# Questions at an Interface: A Minibinder on a YrhB Domain-Containing Protein

The target is a YrhB domain-containing protein from Micrococcales, and the sequence shown may be one domain of it. The binder is a minibinder, a small single-chain protein of 79 residues. The structures and the effects of every mutation are computed from modelled interfaces, not measured by experiment, so whether any design really binds is unknown.

Target sequence: MIDAQQARATATEALGQLEQELGVPLALWEGDPEVEPVADHGDVWVVSWNSVEYLQTRDFYKQQLVGPIAIPKDGSGWFVLGTALPVAEELQEWRAATGRPSR

Starting binder sequence: SRRRRYLLVRFRVRLDNGKEVPVFAIIPADNEARARRAMERAEEYAEELIRRLREEAKKEGKVIRRAVISKEVIGAGEQ

Computed backbone of the complex, before any changes:
Amino acid sequence: MIDAQQARATATEALGQLEQELGVPLALWEGDPEVEPVADHGDVWVVSWNSVEYLQTRDFYKQQLVGPIAIPKDGSGWFVLGTALPVAEELQEWRAATGRPSR
Amino acid sequence: SRRRRYLLVRFRVRLDNGKEVPVFAIIPADNEARARRAMERAEEYAEELIRRLREEAKKEGKVIRRAVISKEVIGAGEQ
Repeated sequence: MIDAQQARATATEALGQLEQELGVPLALWEGDPEVEPVADHGDVWVVSWNSVEYLQTRDFYKQQLVGPIAIPKDGSGWFVLGTALPVAEELQEWRAATGRPSR
Repeated sequence: SRRRRYLLVRFRVRLDNGKEVPVFAIIPADNEARARRAMERAEEYAEELIRRLREEAKKEGKVIRRAVISKEVIGAGEQ
């Protein structure tokens, strides 16, 4: 089972990969009292992130249109959630598609 | 089971005042309907950027007469 600290490490690794592909520095959404950077959604951790520039400046024009990183607690591997639906609904689509119980 | 596929898309908003704002999006590629919804969301965001840039220019006494949104797939992957 993946705990919160392991989820943070996995998300950091995922951001390293995405950063190389996108050419933009990325970071976890830390230091914001209104954002829980590693959130517990039962069977999955949901990790918030964006570009370093947006997180440091909060400049609207630097915000990237990305979903959080989802990390299943069973260790099956991370993926990025879509942005079209609220997080809970995106997770329900993932659960249905992968044979996991609804929540 | 199956890995989820995605596309990395870069949107560029270019204005006739020379300003350019690049934004990236991650578009699910494993389902056509989800891909369409995510692209629509990204396009709505680009239109919002244009609206905000026009308002900022207006505060400086300038009018932006043209705005162009371009899209480029810059990568693809599986998760």

The target's site mixes greasy and acidic surface. Leu18, Glu21 and Leu22 lie on one helix, Phe60 and Tyr61 on another, and Glu90 and Glu93 on a third. Trp49 sits in a strand, while loops supply Gln63 to Val66 and Trp78 to Leu85. The starting binder meets this surface with strands 1 and 2, helix 1 and the end of strand 4. Each question below changes the parent, the best design so far; at first, that is the starting design.

## Phe24→Leu + Leu49→Phe

What happens when strand 2 gives up an aromatic side chain at position 24 while helix 1 gains one at position 49?

The double mutation is inferior by the score, so the parent stays. In the parent, binder Phe24 packs against the target's Leu22, Val24, Leu26, Gln64 and Val66, and its backbone hydrogen-bonds to Gln64 and Leu65. Binder Leu49 lies against target Phe60 and Tyr61. The model does not place either new side chain reliably, so the contacts cannot explain the loss.

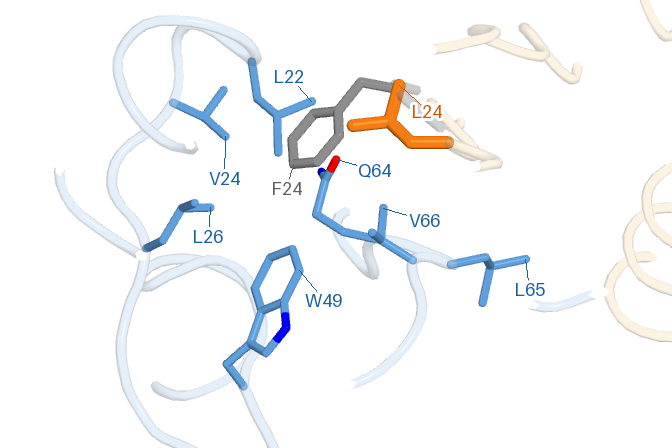
Close-up of Phe24→Leu, with the old side chain in gray, the new one in orange and target residues, including Leu22, Gln64, Leu65 and Val66, in blue. Each close-up shows one of several predicted models, with close polar atoms joined by dashes; the discussion ignores those that don't recur across predictions.

## Arg4→His + Ala25→Phe

Can strand 1 trade arginine for histidine while strand 2 swaps a tiny side chain for a large aromatic one?

This design is predicted to bind more weakly, and the parent is kept. Before the change, binder Arg4 packs on target Phe79 and binder Ala25 on target Leu65. The new contacts are not modelled with confidence. Phenylalanine is far bulkier than alanine, so crowding near Leu65 is a possible reason, though the pair is not separated.

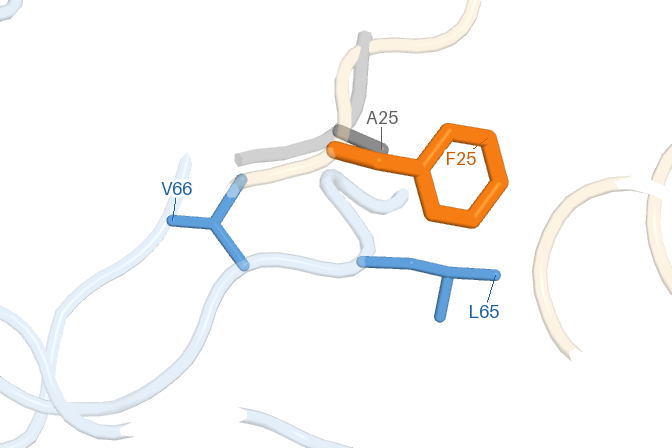
Close-up of Ala25→Phe, with target Leu65 and Val66.

## Leu8→Pro + Phe24→Asn

What if strand 1 takes a proline at position 8 and strand 2 takes a polar asparagine at position 24?

The pair is predicted to boost binding by a large margin and becomes the new parent. Pro8 makes only slight contact with target Glu21 and Leu22, where Leu8 packed on both. Asn24 gives up most of the greasy contacts of Phe24 but still touches Leu22, keeps the backbone pairing with Leu65 and hydrogen-bonds to target Gln64. That bond may help, since asparagine's side chain is polar and phenylalanine's is not. The two mutations arrive together, so neither earns sole credit.

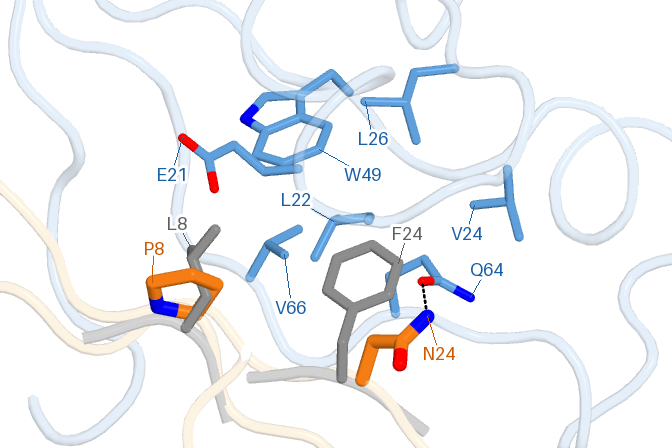
Close-up of Phe24→Asn and Leu8→Pro, with target residues including Glu21, Leu22 and Gln64.

## Ala38→Asp + Arg52→His + Glu56→Asp

How does helix 1 respond to a new acid at position 38, a histidine at 52 and a shorter acid at 56?

By the score this design is superior, and all three mutations carry forward. Ala38 hardly reaches the target's Ala84, whereas the side chain of Asp38 hydrogen-bonds to the backbone of target Thr83. A polar side chain can do this and alanine's cannot, which may outweigh the like charge of nearby Glu90. His52 packs on target Phe60 and Tyr61, and its backbone bonds to Tyr61; Arg52 packed on Phe60 alone. Asp56 keeps the hydrogen bond and packing that Glu56 had with Tyr61.

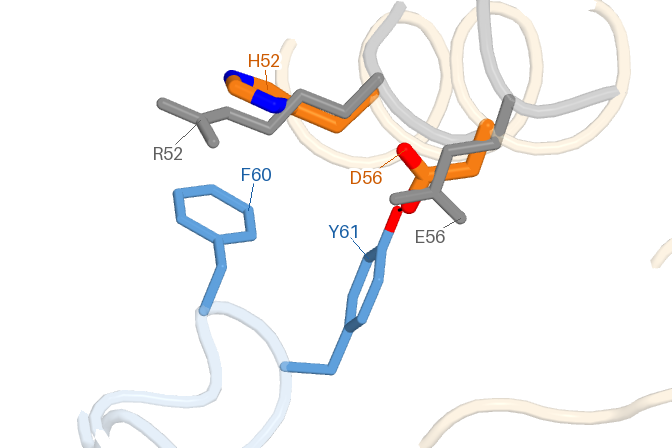
Close-up of Arg52→His and Glu56→Asp, with target Phe60 and Tyr61.

## Val13→Ile + Tyr45→Asp

Does it pay to enlarge a strand 1 side chain at position 13 while replacing a helix 1 tyrosine with aspartate?

A predicted gain follows, and this design is the next parent. Position 13 has no steady target contact with either residue. Tyr45 packs on target Phe60 and Leu65; Asp45 keeps only Leu65. Elsewhere, Asp38 adds a side-chain hydrogen bond to the backbone of target Ala84, and the backbone of Leu53 gains one to Tyr61. Why an acid should do better than tyrosine here is not clear from the contacts.

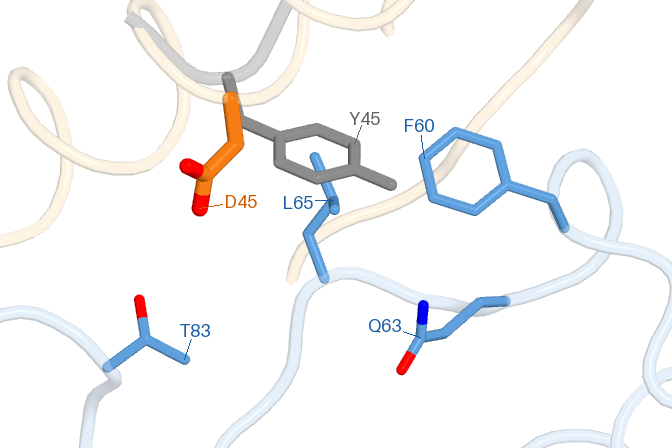
Close-up of Tyr45→Asp, with target Phe60, Gln63, Leu65 and Thr83.

## Ala25→Ile + Pro28→Asp + Asp56→Arg

What becomes of strand 2 with a larger residue at 25 and a charge at 28, while helix 1 reverses its charge at 56?

Binding is predicted to diminish sharply, and the parent is unchanged. There, Ala25 packs on target Leu65, Pro28 covers Val80, Leu81 and Gly82, and Asp56 hydrogen-bonds to Tyr61. None of the replacements is placed confidently. Aspartate at 28 may suit the greasy Val80 and Leu81 poorly because it is charged, but the three effects cannot be told apart.

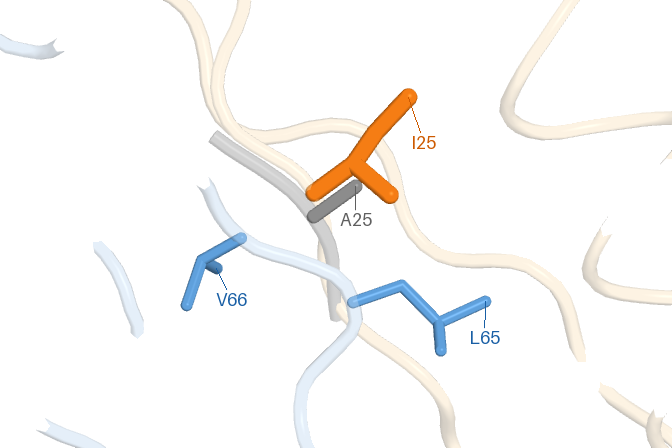
Close-up of Ala25→Ile, with target Leu65 and Val66.

## Arg5→Leu + Tyr6→Val + Asp45→Met

Could greasier side chains at positions 5 and 6 of strand 1, and at 45 of helix 1, improve the fit?

No: the design is inferior by the score and is set aside. The side chain of Arg5 hydrogen-bonds to the backbone of target Trp78, and Leu5 has no steady contact. Tyr6 bonds to target Gln17 and Glu21, while Val6 keeps only packing on Leu18 and Val80. Met45 still packs on Leu65, as Asp45 does. The likeliest cost is the lost hydrogen bonds, which leucine and valine side chains cannot make.

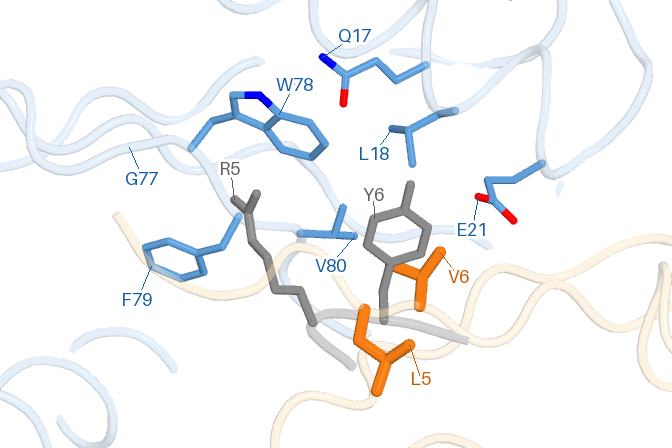
Close-up of Tyr6→Val and Arg5→Leu, with target residues including Gln17, Glu21, Trp78 and Val80.

## Arg37→Glu + Ala46→Gln + Leu53→Tyr

What follows when helix 1 flips its charge at 37, lengthens at 46 and becomes aromatic at 53?

A large predicted loss, so the parent remains. Arg37 forms a salt bridge with target Glu93 and packs on Ala84 and Leu85; Glu37 merely grazes Ala84. Binder Arg34 shifts its salt bridge from Glu90 to Glu93. Tyr53 still packs on target Tyr61 but without the backbone hydrogen bond, and position 46 stays marginal. An acid facing an acidic patch plausibly hurts, because like charges repel.

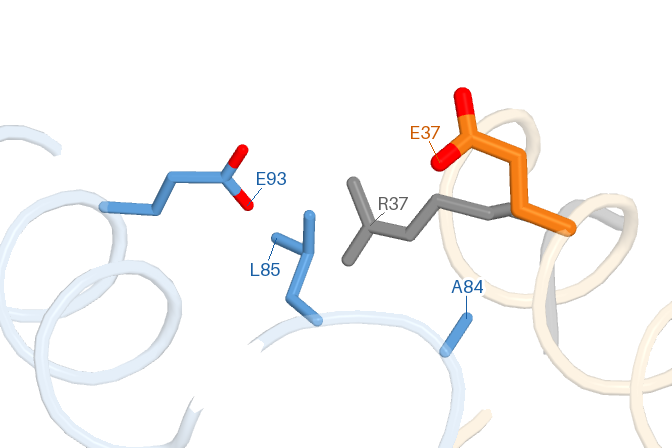
Close-up of Arg37→Glu, with target Ala84, Leu85 and Glu93.

## Pro8→Val + Ile26→Val + His52→Arg

Are a valine at position 8 of strand 1, another at 26 of strand 2 and an arginine at 52 of helix 1 interchangeable with what they replace?

Together they are, more or less: predicted binding is essentially unchanged, and the parent is retained. Val8 packs more fully on target Glu21 and Leu22 than Pro8. Val26 loses Leu18 but keeps Leu22, Val66 and Val80, and Arg52 preserves the contacts of His52 with Phe60 and Tyr61. Tyr6, meanwhile, loses its bond to Glu21. Such gains and losses may roughly cancel.

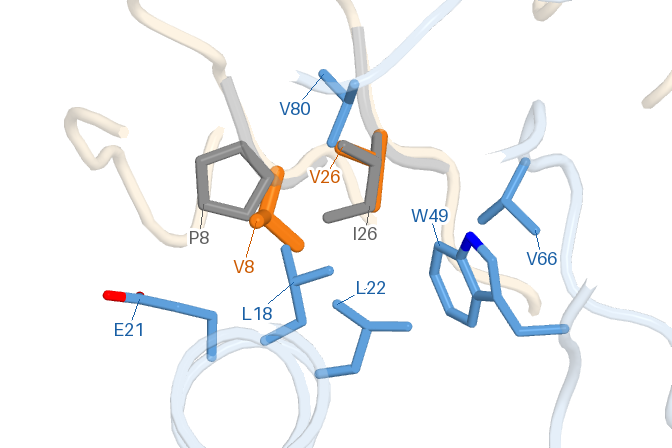
Close-up of Ile26→Val and Pro8→Val, with target residues including Leu18, Glu21, Leu22 and Val80.

## Val23→Gln + Leu53→Ser

Will polar side chains serve at position 23 of strand 2 and position 53 of helix 1?

The design is predicted to bind more weakly and does not replace the parent. Gln23 still packs on target Leu65 and adds a side-chain hydrogen bond to the backbone of Tyr61. Ser53, however, hardly meets Tyr61, where Leu53 packs and makes a backbone bond. His52 loses its backbone bond to Tyr61 too. Serine is smaller and more polar than leucine, so weaker cover of Tyr61 may be the cause.

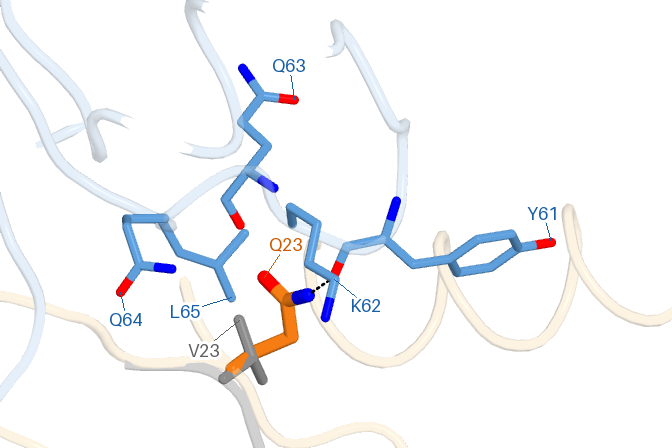
Close-up of Val23→Gln, with target residues including Tyr61, Gln64 and Leu65.

## Ile26→Gln + His52→Trp + Asp56→Asn

What if strand 2 turns polar at position 26 while helix 1 takes a tryptophan at 52 and an uncharged amide at 56?

Predicted binding falls heavily, and the parent holds. Gln26 gains a hydrogen bond to target Glu21 but no longer touches Val80. Trp52 stays on Phe60 yet loses Tyr61, and Asn56 loses the contact that Asp56 has with Tyr61. Pro28 also leaves Val80 and Leu81. The weakened hold on Tyr61 is a plausible reason, though three mutations share the result.

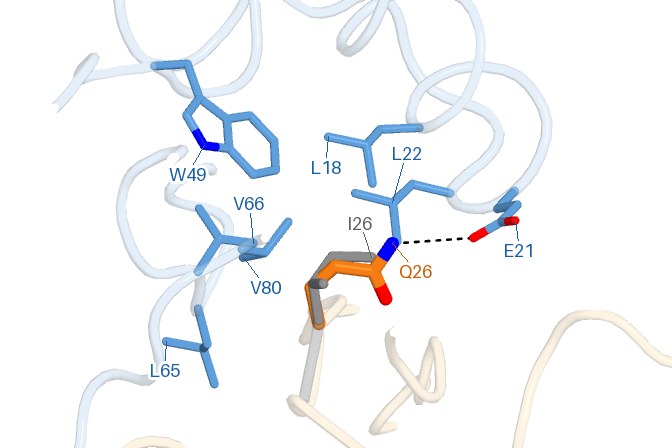
Close-up of Ile26→Gln, with target residues including Leu18, Glu21, Leu22, Val66 and Val80.

## Ile26→Thr + Arg41→Lys

Does a smaller, partly polar residue at position 26 of strand 2 matter when helix 1 exchanges one positive charge for another at 41?

Barely, by the score: the design is on a par with the parent, which is kept. Thr26 touches only target Val66, whereas Ile26 also reaches Leu18, Leu22 and Val80. Lys41 keeps Ala84 but not Thr83. In return, Asn24 adds a side-chain hydrogen bond to the backbone of Leu22 and a backbone bond to Gln64, which may offset the losses.

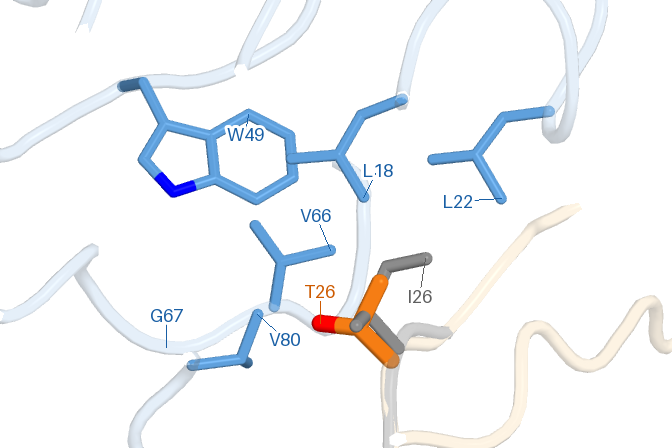
Close-up of Ile26→Thr, with target residues including Leu18, Leu22, Val66 and Val80.

## Ala25→Val + Asp38→Ala

What happens when strand 2 grows slightly at position 25 and helix 1 loses its acid at 38?

The result is far inferior by the score, and the parent stands. Val25 packs on target Leu65 just as Ala25 does. Ala38 barely touches Ala84, while the side chain of Asp38 hydrogen-bonds to the backbone of Thr83 and Ala84. Losing those bonds is a likely contributor, since alanine's side chain cannot form them, but the mutations are not tested apart.

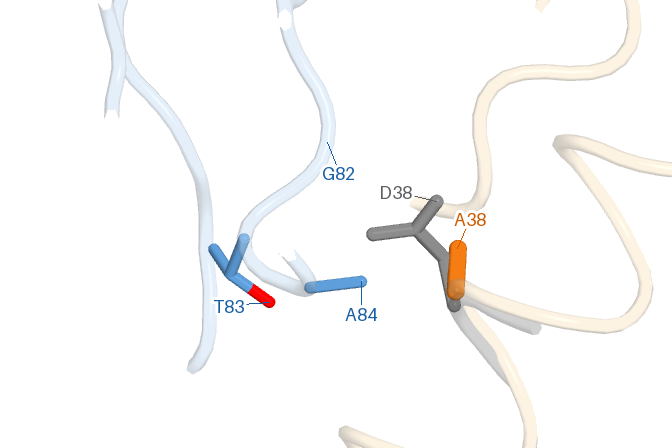
Close-up of Asp38→Ala, with target Gly82, Thr83 and Ala84.

## Val23→Leu + Ala25→Phe

Can strand 2 carry more greasy bulk at positions 23 and 25 together?

Not according to the model: a predicted loss leaves the parent in place. Leu23 and Phe25 both pack on target Leu65, as Val23 and Ala25 do. Around them, Asp45 loses Leu65, Asp38 its bond to Ala84, and Leu53 its backbone bond to Tyr61. The added bulk may disturb these neighbors.

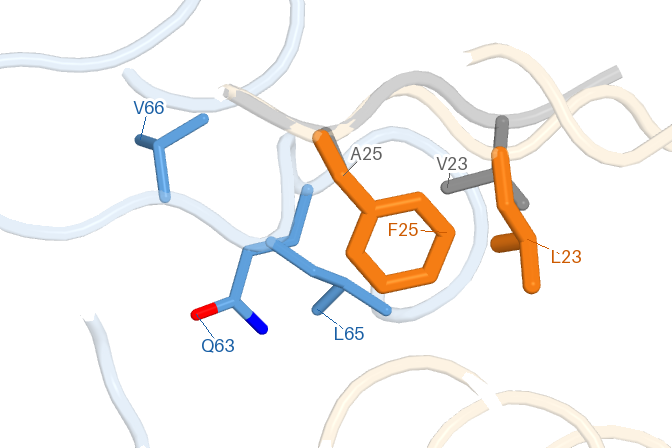
Close-up of Ala25→Phe and Val23→Leu, with target Gln63, Leu65 and Val66.

## Asn24→Asp + Arg34→Ile + Asp38→Ala

How does the interface fare with an acid at position 24 of strand 2, and with helix 1 stripped of its charges at 34 and 38?

It is predicted to bind much more weakly, so the parent persists. Asp24 keeps Leu22 and the backbone pairing with Leu65 but loses the side-chain bond to target Gln64. Ile34 has no steady contact, where Arg34 forms a salt bridge with Glu90, and Ala38 again lacks the bonds to Thr83 and Ala84. Ile34 cannot pair with an acid, a plausible part of the loss.

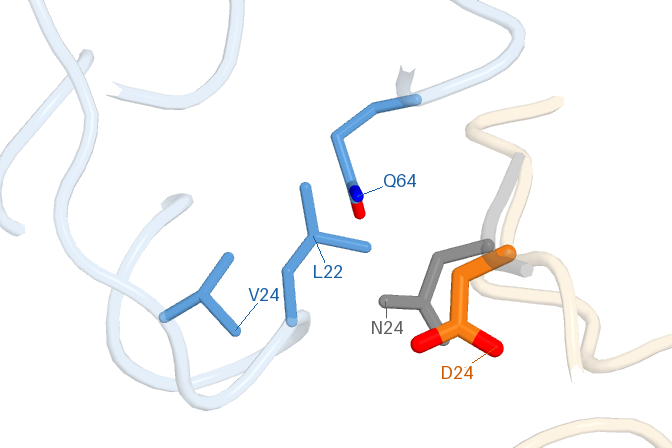
Close-up of Asn24→Asp, with target Leu22, Val24 and Gln64.

## Leu15→Ala + Pro22→Ile + Ala76→Glu

Can mutations at the edge of the interface, at 15 in strand 1, 22 in strand 2 and 76 in a loop, alter the prediction?

They can: this design is superior by the score and becomes the parent. Position 15 has no steady target contact before or after, position 22 only brushes target Tyr61 either way, and Glu76 comes just within reach of Glu21. Elsewhere, Arg4 packs on Phe79, Val21 packs on Tyr61 and the backbone of Asn24 bonds to Gln64, while Tyr6 loses Trp78. These contacts do not clearly explain the gain.

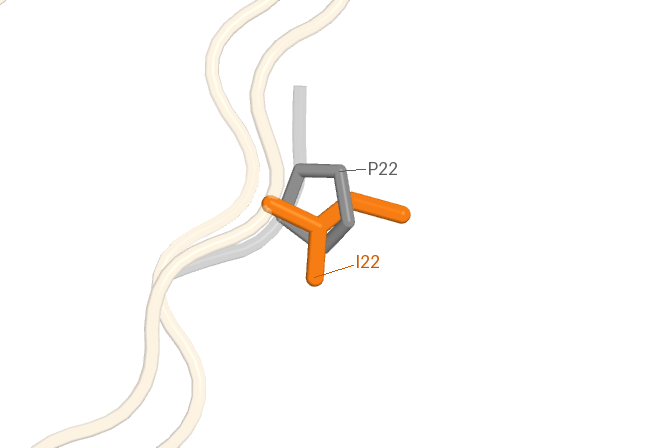
Close-up of Pro22→Ile, with no target residue near enough to be drawn.

## The best design and what this target wants

That last design is the best overall, with predicted binding far superior to that of the starting design.

Final binder sequence: SRRRRYLPVRFRIRADNGKEVIVNAIIPADNEARARRDMERAEEDAEELIRHLREDAKKEGKVIRRAVISKEVIGEGEQ

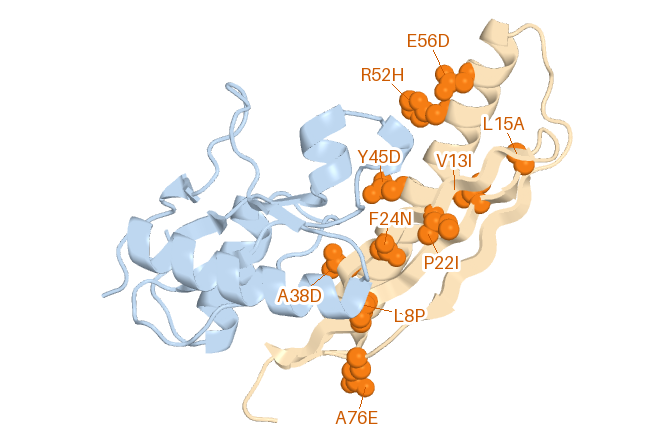
The whole final complex, with the target in pale blue, the binder in pale orange and side chains that differ from the start as orange spheres.

The predictions favor a polar, uncharged residue at binder position 24, where Asn24 bonds to target Gln64 and Leu65; leucine and aspartate there both appear in losing combinations. Beside it, small Ala25 suits Leu65, and every design with valine, isoleucine or phenylalanine at 25 scores worse, though always alongside other mutations. Position 26 is more forgiving: isoleucine, valine and threonine seem acceptable, while glutamine belongs to a losing trio. Pro28 covers Val80 to Gly82, and a charge there is suspect.

On helix 1, Arg34 and Arg37 answer the target's acidic Glu90 and Glu93, so positive charge is favored and its removal or reversal is best avoided. Asp38 is worth keeping for its bonds to the backbone of Thr83 and Ala84. Around Tyr61, the predictions favor leucine at 53 and an acid at 56, with histidine or arginine at 52. On strand 1, Arg5 and Tyr6 appear to earn their place through hydrogen bonds that greasy replacements cannot make.

Most of these lessons come from mutations made together, so they are leanings rather than rules. The broad pattern is to match charge with opposite charge, keep side chains small beside Leu65, and not assume that more greasy bulk means better predicted binding.